The target is an acetyltransferase (GNAT) family protein from Pseudonocardiaceae.

Target sequence: MDWVITTADVRDAGEVMTVQRAAYVSEAQLYDNPHFSALREPIEEIREAIAAGEVLVAKAGTRIVGAVRGTRQGEECHVGRLVVAPDMRGRGIGAALLRAVEARNRPEVRRFVLFTGDRSVANIRLYLKAGYLETDRRVVAETLSLVYLAKPSE

Starting minibinder: NSEEYFKRIKERLAKAKNKEEMEKVFDEFIRYLSKKSKEGGGSDSDDASYYFNQFQEFKDAFIRQARRLR

Here is the predicted structure of the unmutated complex.
């Protein structure tokens, strides 16, 4: 099945919210935490990110099957909310979305930055394969740390 | 208490008028979080989840403020 990546339209906000919540269930389960911010994000915040041009989506036909956000601040691009519909995983969509958001923002920044919990092993592997390196790590609890990753824009 | 702190720091973030003020608030938040995790010693997983949620919420607020100041 073919899919294409494009900038999200404001009319896509409901579908972006839906795929985000579906994709984050397994992430929330890794932390035994049903109150993850990505599961609770109000649609107005998603609309704001879309209106600012920060959101890219992957579409299979008319269906949104993945999304990613890049927010520029100074010389950094904060990458986040990288999601793929659970039934569409394993097809390279996540990596393609990550490459697309990087390419979109590369001329304007010196590096891409993000964070994740250390239990998010699959996401960390994706970022490491994409050339990100761990730049910091902060202990939150005996068995939980926050991992900060960065990648130079060139 | 921690709940009041997290409310206040997010309010300060929303009032930050430039990148320097935002980063100062972010650094203060991270130092507070690191201090609280040391004080808890990692003995209560509910505390870890709570602080992780607060970090996620703070980062969401940070990104929103960055967008508004562009």
């Amino acid at each position: 099945m073919d899919w294409v990546i494009t900038t999200a339209d404001v009319r896509d906000a409901g579908e972006v919210m839906t795929v985000q919540r579906a994709a984050y269930v397994s992430e929330a389960q890794l932390y035994d935490n049903p109150h993850f911010s990505a599961l609770r994000e109000p649609i107005e915040e998603i609309r704001e990110a879309i209106a600012a041009g920060e959101v890219l989506v992957a579409k299979a036909g008319t269906r949104i099957v993945g999304a990613v956000r890049g927010t520029r601040q100074g010389e950094e691009c904060h990458v986040g909310r990288l999601v793929v519909a659970p039934d569409m995983r394993g097809r390279g969509i996540g990596a393609a979305l990550l490459r697309a958001v990087e390419a979109r923002n590369r001329p304007e920044v010196r590096r891409f930055v993000l964070f994740t919990g250390d239990r998010s092993v699959a996401n960390i592997r994706l970022y490491l394969k994409a050339g990100y390196l761990e730049t910091d790590r902060r202990v939150v609890a005996e068995t939980l740390s926050l991992v900060y990753l960065a990648k130079p824009s060139e | 208490n921690s709940e009041e702190y997290f409310k206040r720091i997010k309010e300060r973030l929303a009032k930050a008028k430039n990148k320097e003020e935002m980063e100062k608030v972010f650094d203060e938040f991270i130092r507070y979080l690191s201090k609280k995790s040391k004080e808890g010693g990692g003995s209560d997983s509910d505390d870890a989840s709570y602080y992780f949620n607060q970090f996620q919420e703070f980062k969401d607020a940070f990104i929103r403020q960055a967008r508004r100041l562009r």

All the structures and binding outcomes here come from computation, and none has been measured.

Trial 1: what does I63T/R64E, in the binder's third helix, do to the starting design?

Prediction: binding is weaker. The swaps trade a hydrophobic side chain for a small polar one and reverse a charge. Neither design has a reliable position on the target, so contacts cannot explain the result. The starting design remains the parent, the best design so far.

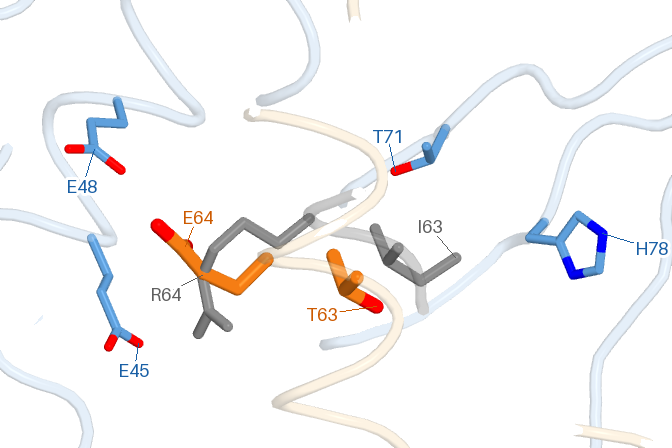
I63T/R64E with target Glu45, Glu48, Thr71 and His78, showing old side chains in gray, new ones in orange and target residues in blue. Each close-up shows one of several predicted models, with close polar atoms joined by dashes; the text follows the consensus of the predictions, so the two can differ.

Trial 2: how does A48L/D60V, on the same helix, fare?

Prediction: it is inferior to the parent by the score. Both swaps add hydrophobic surface and one removes a negative charge, but the binder still finds no settled position.

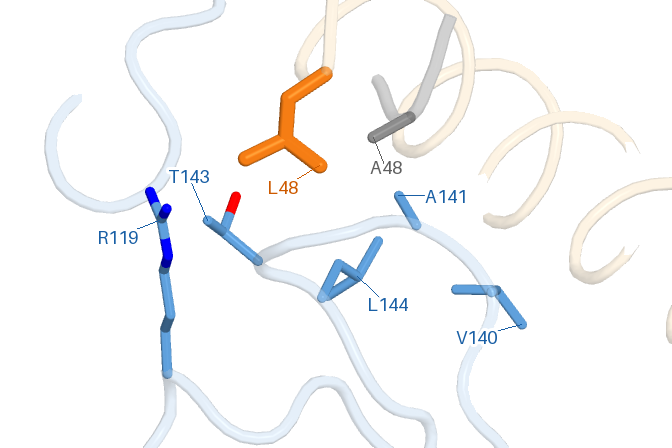
A48L with target Val140, Ala141, Thr143 and Leu144.

Trial 3: what about S34F/G42W, in the second helix and the loop after it?

Prediction: the modelled interaction gets weaker. Aromatic rings can anchor an interface when they find a pocket, but no dependable pose emerges with these two.

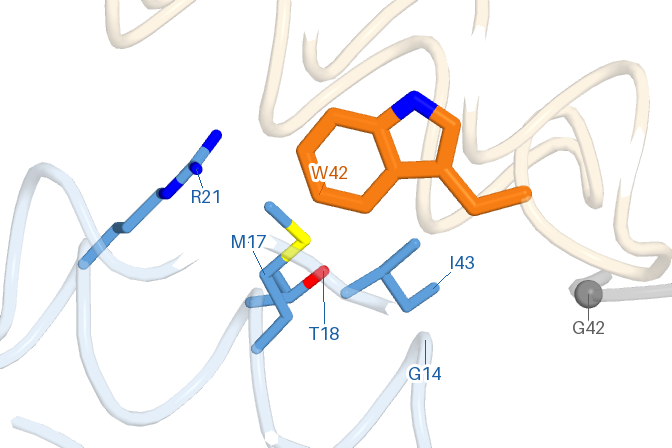
G42W with target Met17, Thr18 and Arg21, the old binder laid onto the new pose.

Trial 4: what follows from S34R/E57A, in the second and third helices?

Prediction: weaker binding again. Adding an arginine and removing a glutamate both make the binder more positive. Its placement remains uncertain, and the parent stays.

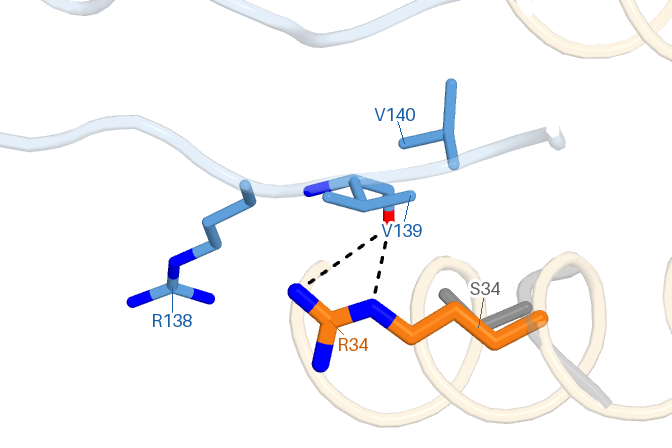
S34R with target Arg138, Val139 and Val140, the old binder laid onto the new pose.

Trial 5: what happens with E23D, in the second helix?

Prediction: binding is stronger, and this becomes the parent. The swap keeps the charge and shortens the side chain by one carbon. The binder now takes a defined position, yet Asp23 has no steady partner on the target, so the benefit may be indirect.

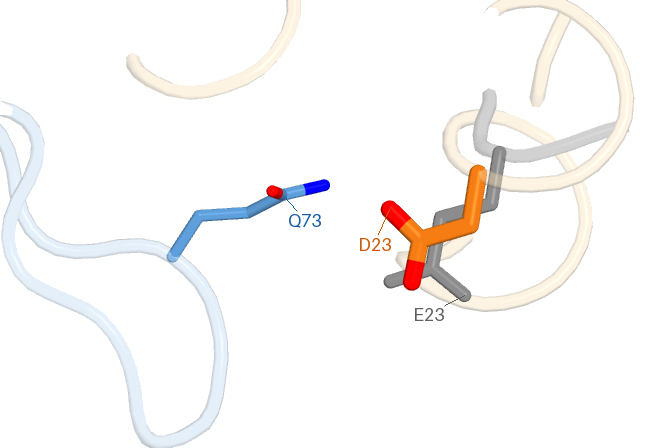
E23D with target Gln73.

Trial 6: how does A48W/D60W change the third helix's fit?

Prediction: the modelled interaction gets much weaker. In the parent, Ala48 grazes target Ala141, Thr143 and Leu144, while Asp60 forms a hydrogen bond with target Ser37 and a salt bridge with target Arg81. The variant has no reliable pose. Tryptophan cannot replace that salt bridge and may be too bulky at either site.

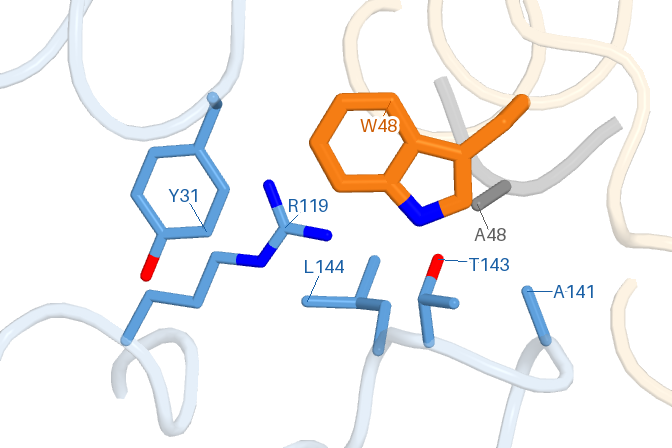
A48W with target Ala141, Thr143 and Leu144.

Trial 7: where does G41R/K59V, in the loop and third helix, leave the design?

Prediction: far inferior by the score. Binder Gly41 lies at the edge of target Glu142, and Lys59 rests on target Phe115 and hydrogen-bonds to its backbone. After the swaps the pose is uncertain. Valine lacks lysine's reach and amino group, and the loop may need glycine's flexibility.

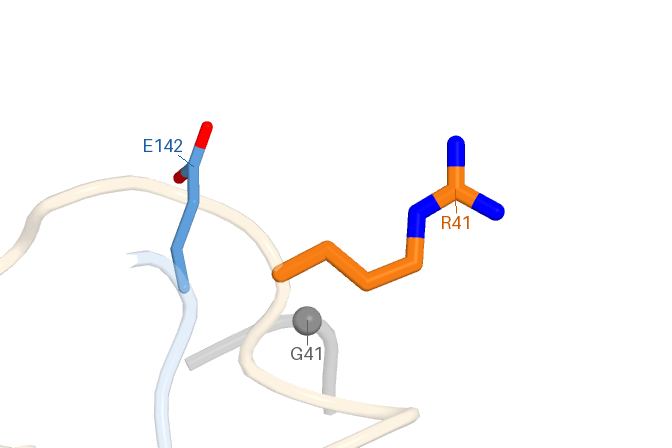
G41R with target Glu142, the variant laid onto the parent's pose.

Trial 8: what comes of F26D/D44S, in the second helix and the loop?

Prediction: binding is much stronger, and both swaps are carried forward. Binder Phe26 lies against target Phe115 and Tyr148, whereas Asp26 has no steady contact. Position 44 has none before or after, and binder Phe52 loses its contact with target Gly117. These losses do not explain the gain. The helices may settle differently, but neither swap can be credited alone.

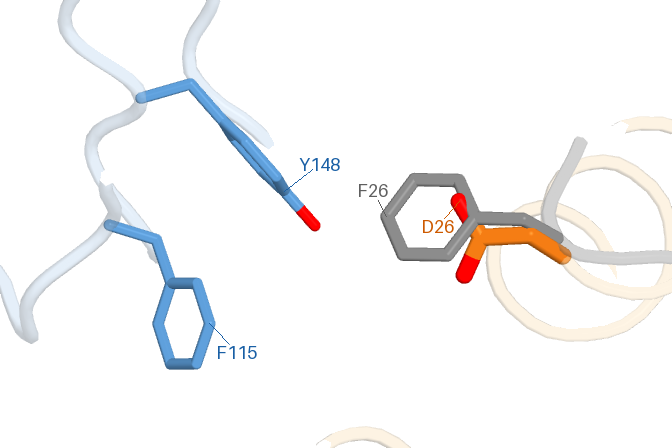
F26D with target Phe115 and Tyr148.

Trial 9: what does K19F/D23K do in the second helix?

Prediction: the modelled interaction becomes much weaker. Binder Lys19 touches target Gln73 and Gly74, and Phe19 keeps only Gln73. Asp23 brushes Gln73 in this parent, but Lys23 has no steady partner. The contact changes are small for such a drop, so the rearranged charges may matter.

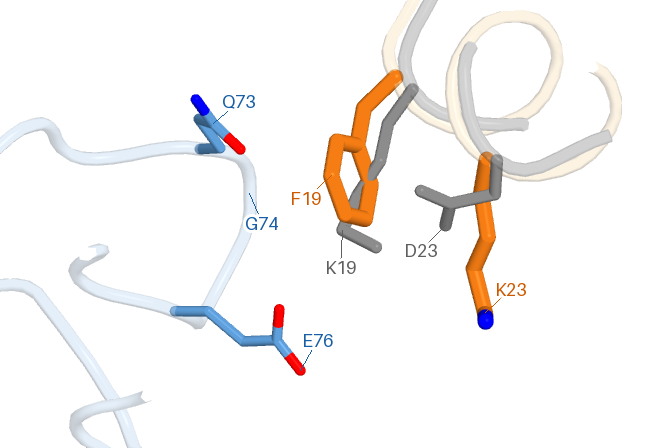
K19F/D23K with target Gln73, Gly74 and Glu76.

Trial 10: how does S45E/K59H, in the third helix, compare?

Prediction: binding is about the same, and the parent is kept. Binder Ser45 has no steady contact, while a glutamate there forms a salt bridge with target Arg119. His59 packs against target Phe115 as lysine does, and binder Ser37 loses touch with target Val139. A new salt bridge need not bring a net gain.

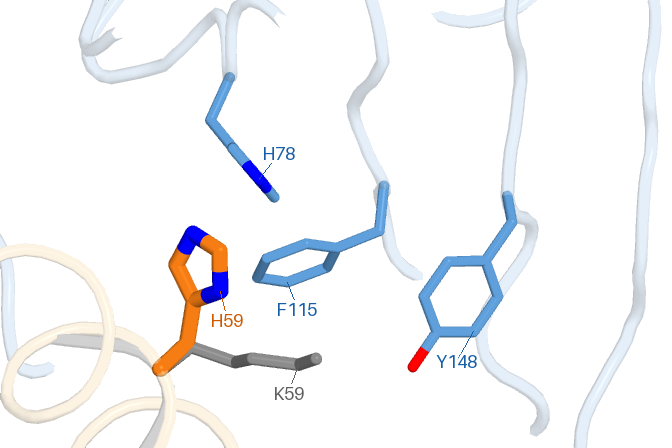
K59H with target His78, Phe115 and Tyr148.

Trial 11: what does S34R do by itself?

Prediction: it is inferior by the score. Binder Ser34 lightly touches target Arg138 and Val139. Arg34 reaches target Asp136 for a salt bridge but also presses against Arg138, and repulsion between the two positive groups may outweigh that gain. Binder Arg67 also stops packing against target Glu54.

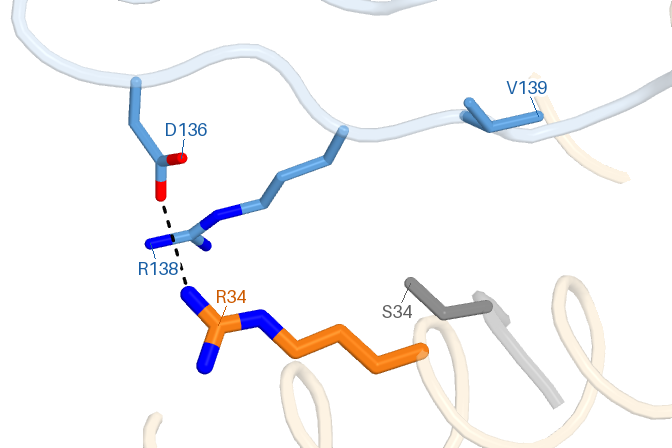
S34R with target Asp136, Arg138 and Val139.

Trial 12: what of L33M/K59R, one swap on each of these helices?

Prediction: weaker binding. Met33 meets target Val140 as leucine does, and Arg59 stays on target Phe115, but binder Ser37 loses contact with Val140. Both swaps preserve the general chemistry, so a change of shape may be disturbing the fit.

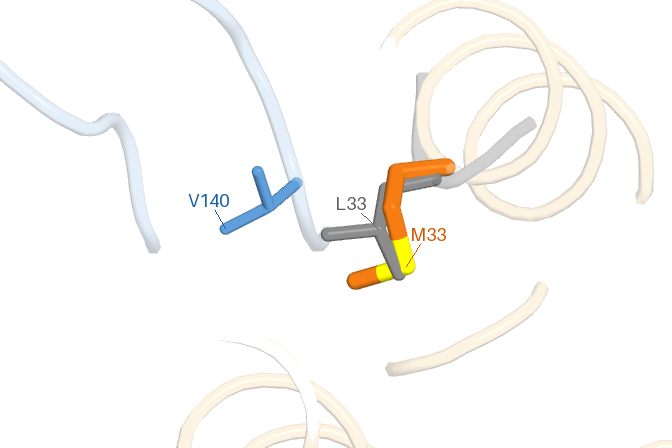
L33M with target Val140.

Trial 13: how does L33Y/R67W turn out?

Prediction: the modelled interaction gets far weaker, with no dependable pose. The parent's Leu33 sits on target Val140, and its Arg67 lies along target Ala49, Ala52 and Glu54, forming a salt bridge with the last. Tryptophan gives up that charge pairing, and tyrosine may crowd Val140.

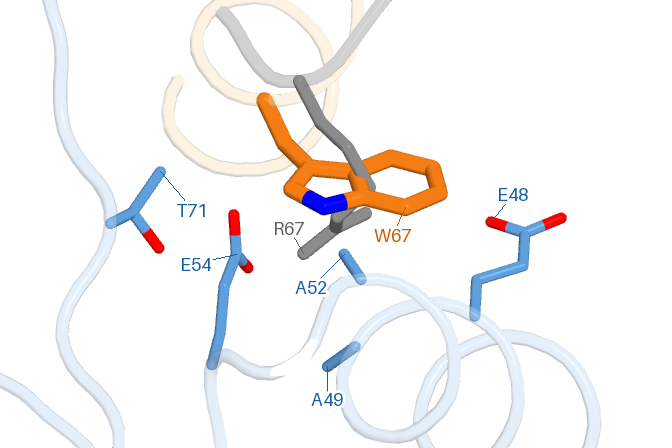
R67W with target Ala49, Ala52 and Glu54.

Trial 14: what is the effect of Y51D/K59N, in the third helix?

Prediction: binding is much weaker, and the binder's placement becomes uncertain. In the parent, Tyr51 only skims target Val140, while Lys59 packs against target Phe115. Asparagine offers little nonpolar surface to that ring, and aspartate may destabilize the binder's own helix. Either could be responsible.

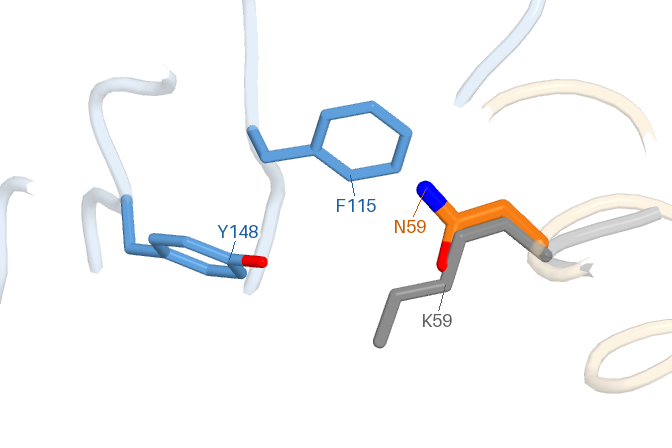
K59N with target Phe115 and Tyr148.

Trial 15: what happens when D27E/E57D lengthens one acidic side chain and shortens another?

Prediction: the design is superior by the score and becomes the parent. Binder Asp27 has no steady contact, but Glu27 forms a salt bridge with target Arg138. Asp57 keeps the salt bridge that glutamate makes with target Arg40, while binder Ser37 loses contact with target Val139. The longer reach at position 27 is a plausible cause, though neither swap is tested alone.

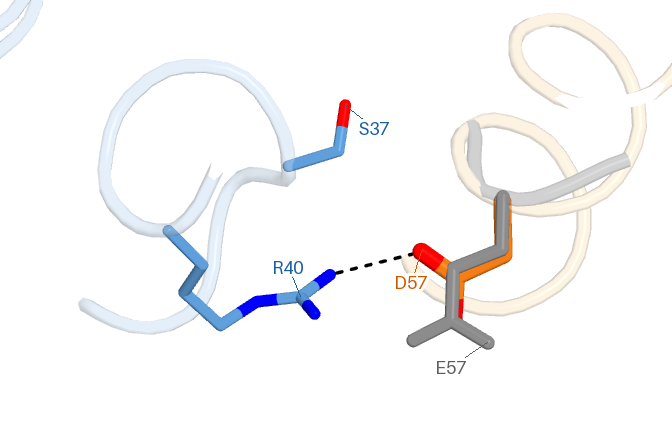
E57D with target Ser37 and Arg40.

Trial 16: what does D23K do on its own?

Prediction: binding is weaker. Lys23 loses aspartate's light contact with target Gln73, and the salt bridge from binder Glu27 to target Arg138 disappears. Lysine sits one helical turn from Glu27 and might draw it away from the target.

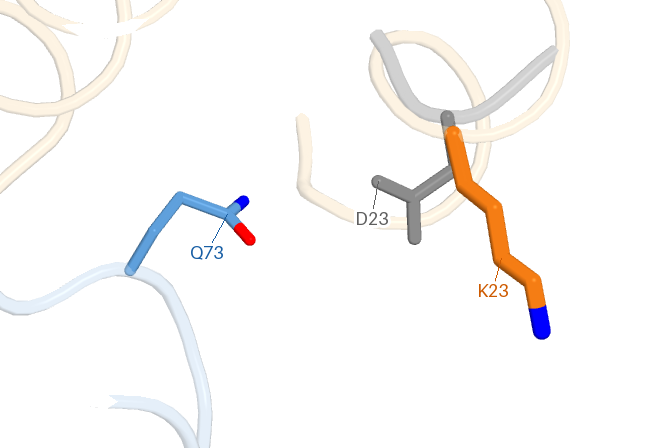
D23K with target Gln73.

Trial 17: how does I63H/R64K fare in the third helix?

Prediction: it is far inferior by the score. His63 keeps isoleucine's contacts with target Thr71 and His78, but is more polar. Arg64 packs and forms a salt bridge with target Glu45, whereas Lys64 only grazes Glu45 and Glu48.

Elsewhere, binder Glu27 loses its salt bridge, Ser34 loses its hydrogen bond to the backbone of target Val139, and Arg67 nears the like charge of target Arg69. Binder Ser37 and Phe55 gain contacts with target Val139 and Tyr148 respectively. The whole binder seems to shift, at the cost of its polar links.

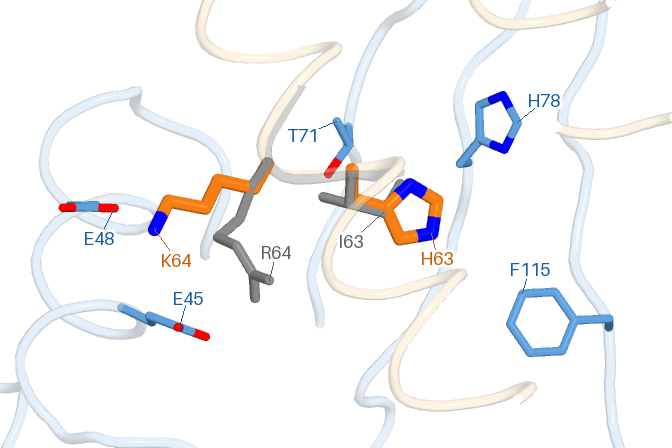
I63H/R64K with target Glu45, Glu48, Thr71 and His78.

Trial 18: what does S34R do now that the parent carries Glu27?

Prediction: the modelled interaction gets weaker. Serine's hydrogen bond to the backbone of target Val139 gives way to an arginine pressed against target Arg138. Binder Glu27 loses its bridge to Arg138, and binder Ser37 loses contact with target Ala141. As in trial 11, a long positive side chain seems poorly suited here.

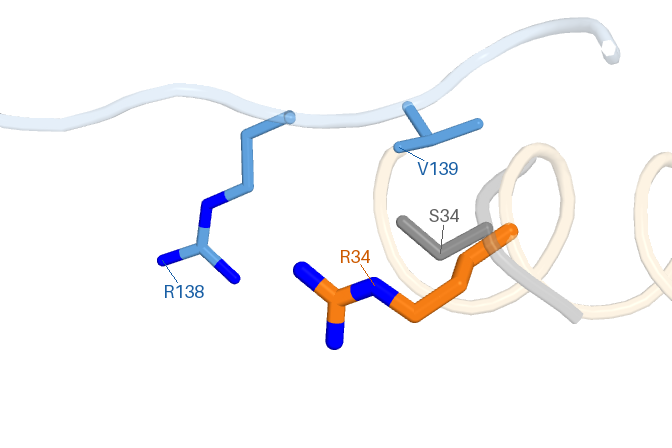
S34R with target Arg138 and Val139.

Trial 19: what results from M22Q/I63L, in the second and third helices?

Prediction: binding is much weaker, with no reliable pose. In the parent, Met22 just reaches target Gln73, and Ile63 packs against target Thr71 and His78. Leucine branches differently and may fit less well, or polar glutamine may unsettle the binder's own packing.

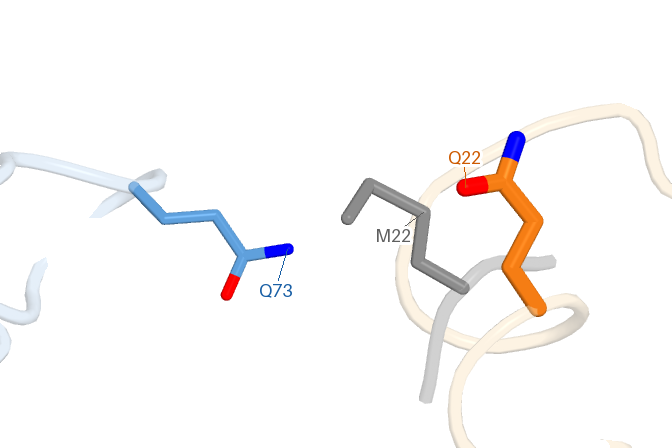
M22Q with target Gln73, the variant laid onto the parent's pose.

The best design overall comes from trial 15 and carries E23D/F26D/D27E/D44S/E57D. Its predicted binding is much stronger than the starting design's, and its interface is modelled with confidence.

Final sequence: NSEEYFKRIKERLAKAKNKEEMDKVDEEFIRYLSKKSKEGGGSSSDDASYYFNQFQDFKDAFIRQARRLR

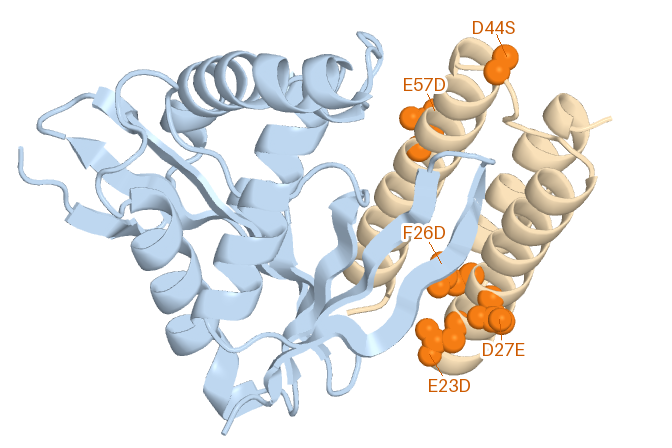
The final complex, with the target pale blue, the binder pale orange and the side chains that differ from the start as orange spheres.

So what does this target want from a binder? The predicted interface has hydrophobic side chains at its centre. On the third helix, Phe52 meets target Tyr31, Phe36, Leu144 and Leu146, Phe55 meets target Phe115 and Leu146, and Ile63 meets target Thr71 and His78. Lys59 also rests on Phe115, with histidine tolerated in one paired swap. On the second helix, Leu33 covers target Val140 and a small Ser34 bonds to the backbone of target Val139.

Around this centre, the predictions favor complementary charges. Binder Glu27, Asp57 and Asp60 pair with target Arg138, Arg40 and Arg81 respectively, while binder Arg64 and Arg67 pair with target Glu45 and Glu54. The favored design also has Asp23, Asp26 and Ser44, although direct contacts do not account for them.

The clearest swaps to avoid are arginine at 34 and lysine at 23, each of which weakens predicted binding on its own. With less certainty, since the swaps come in pairs, the predictions also disfavor large aromatics at 33, 48, 60 and 67, valine or asparagine at 59, and replacing Ile63 or Arg64, even with a close chemical relative.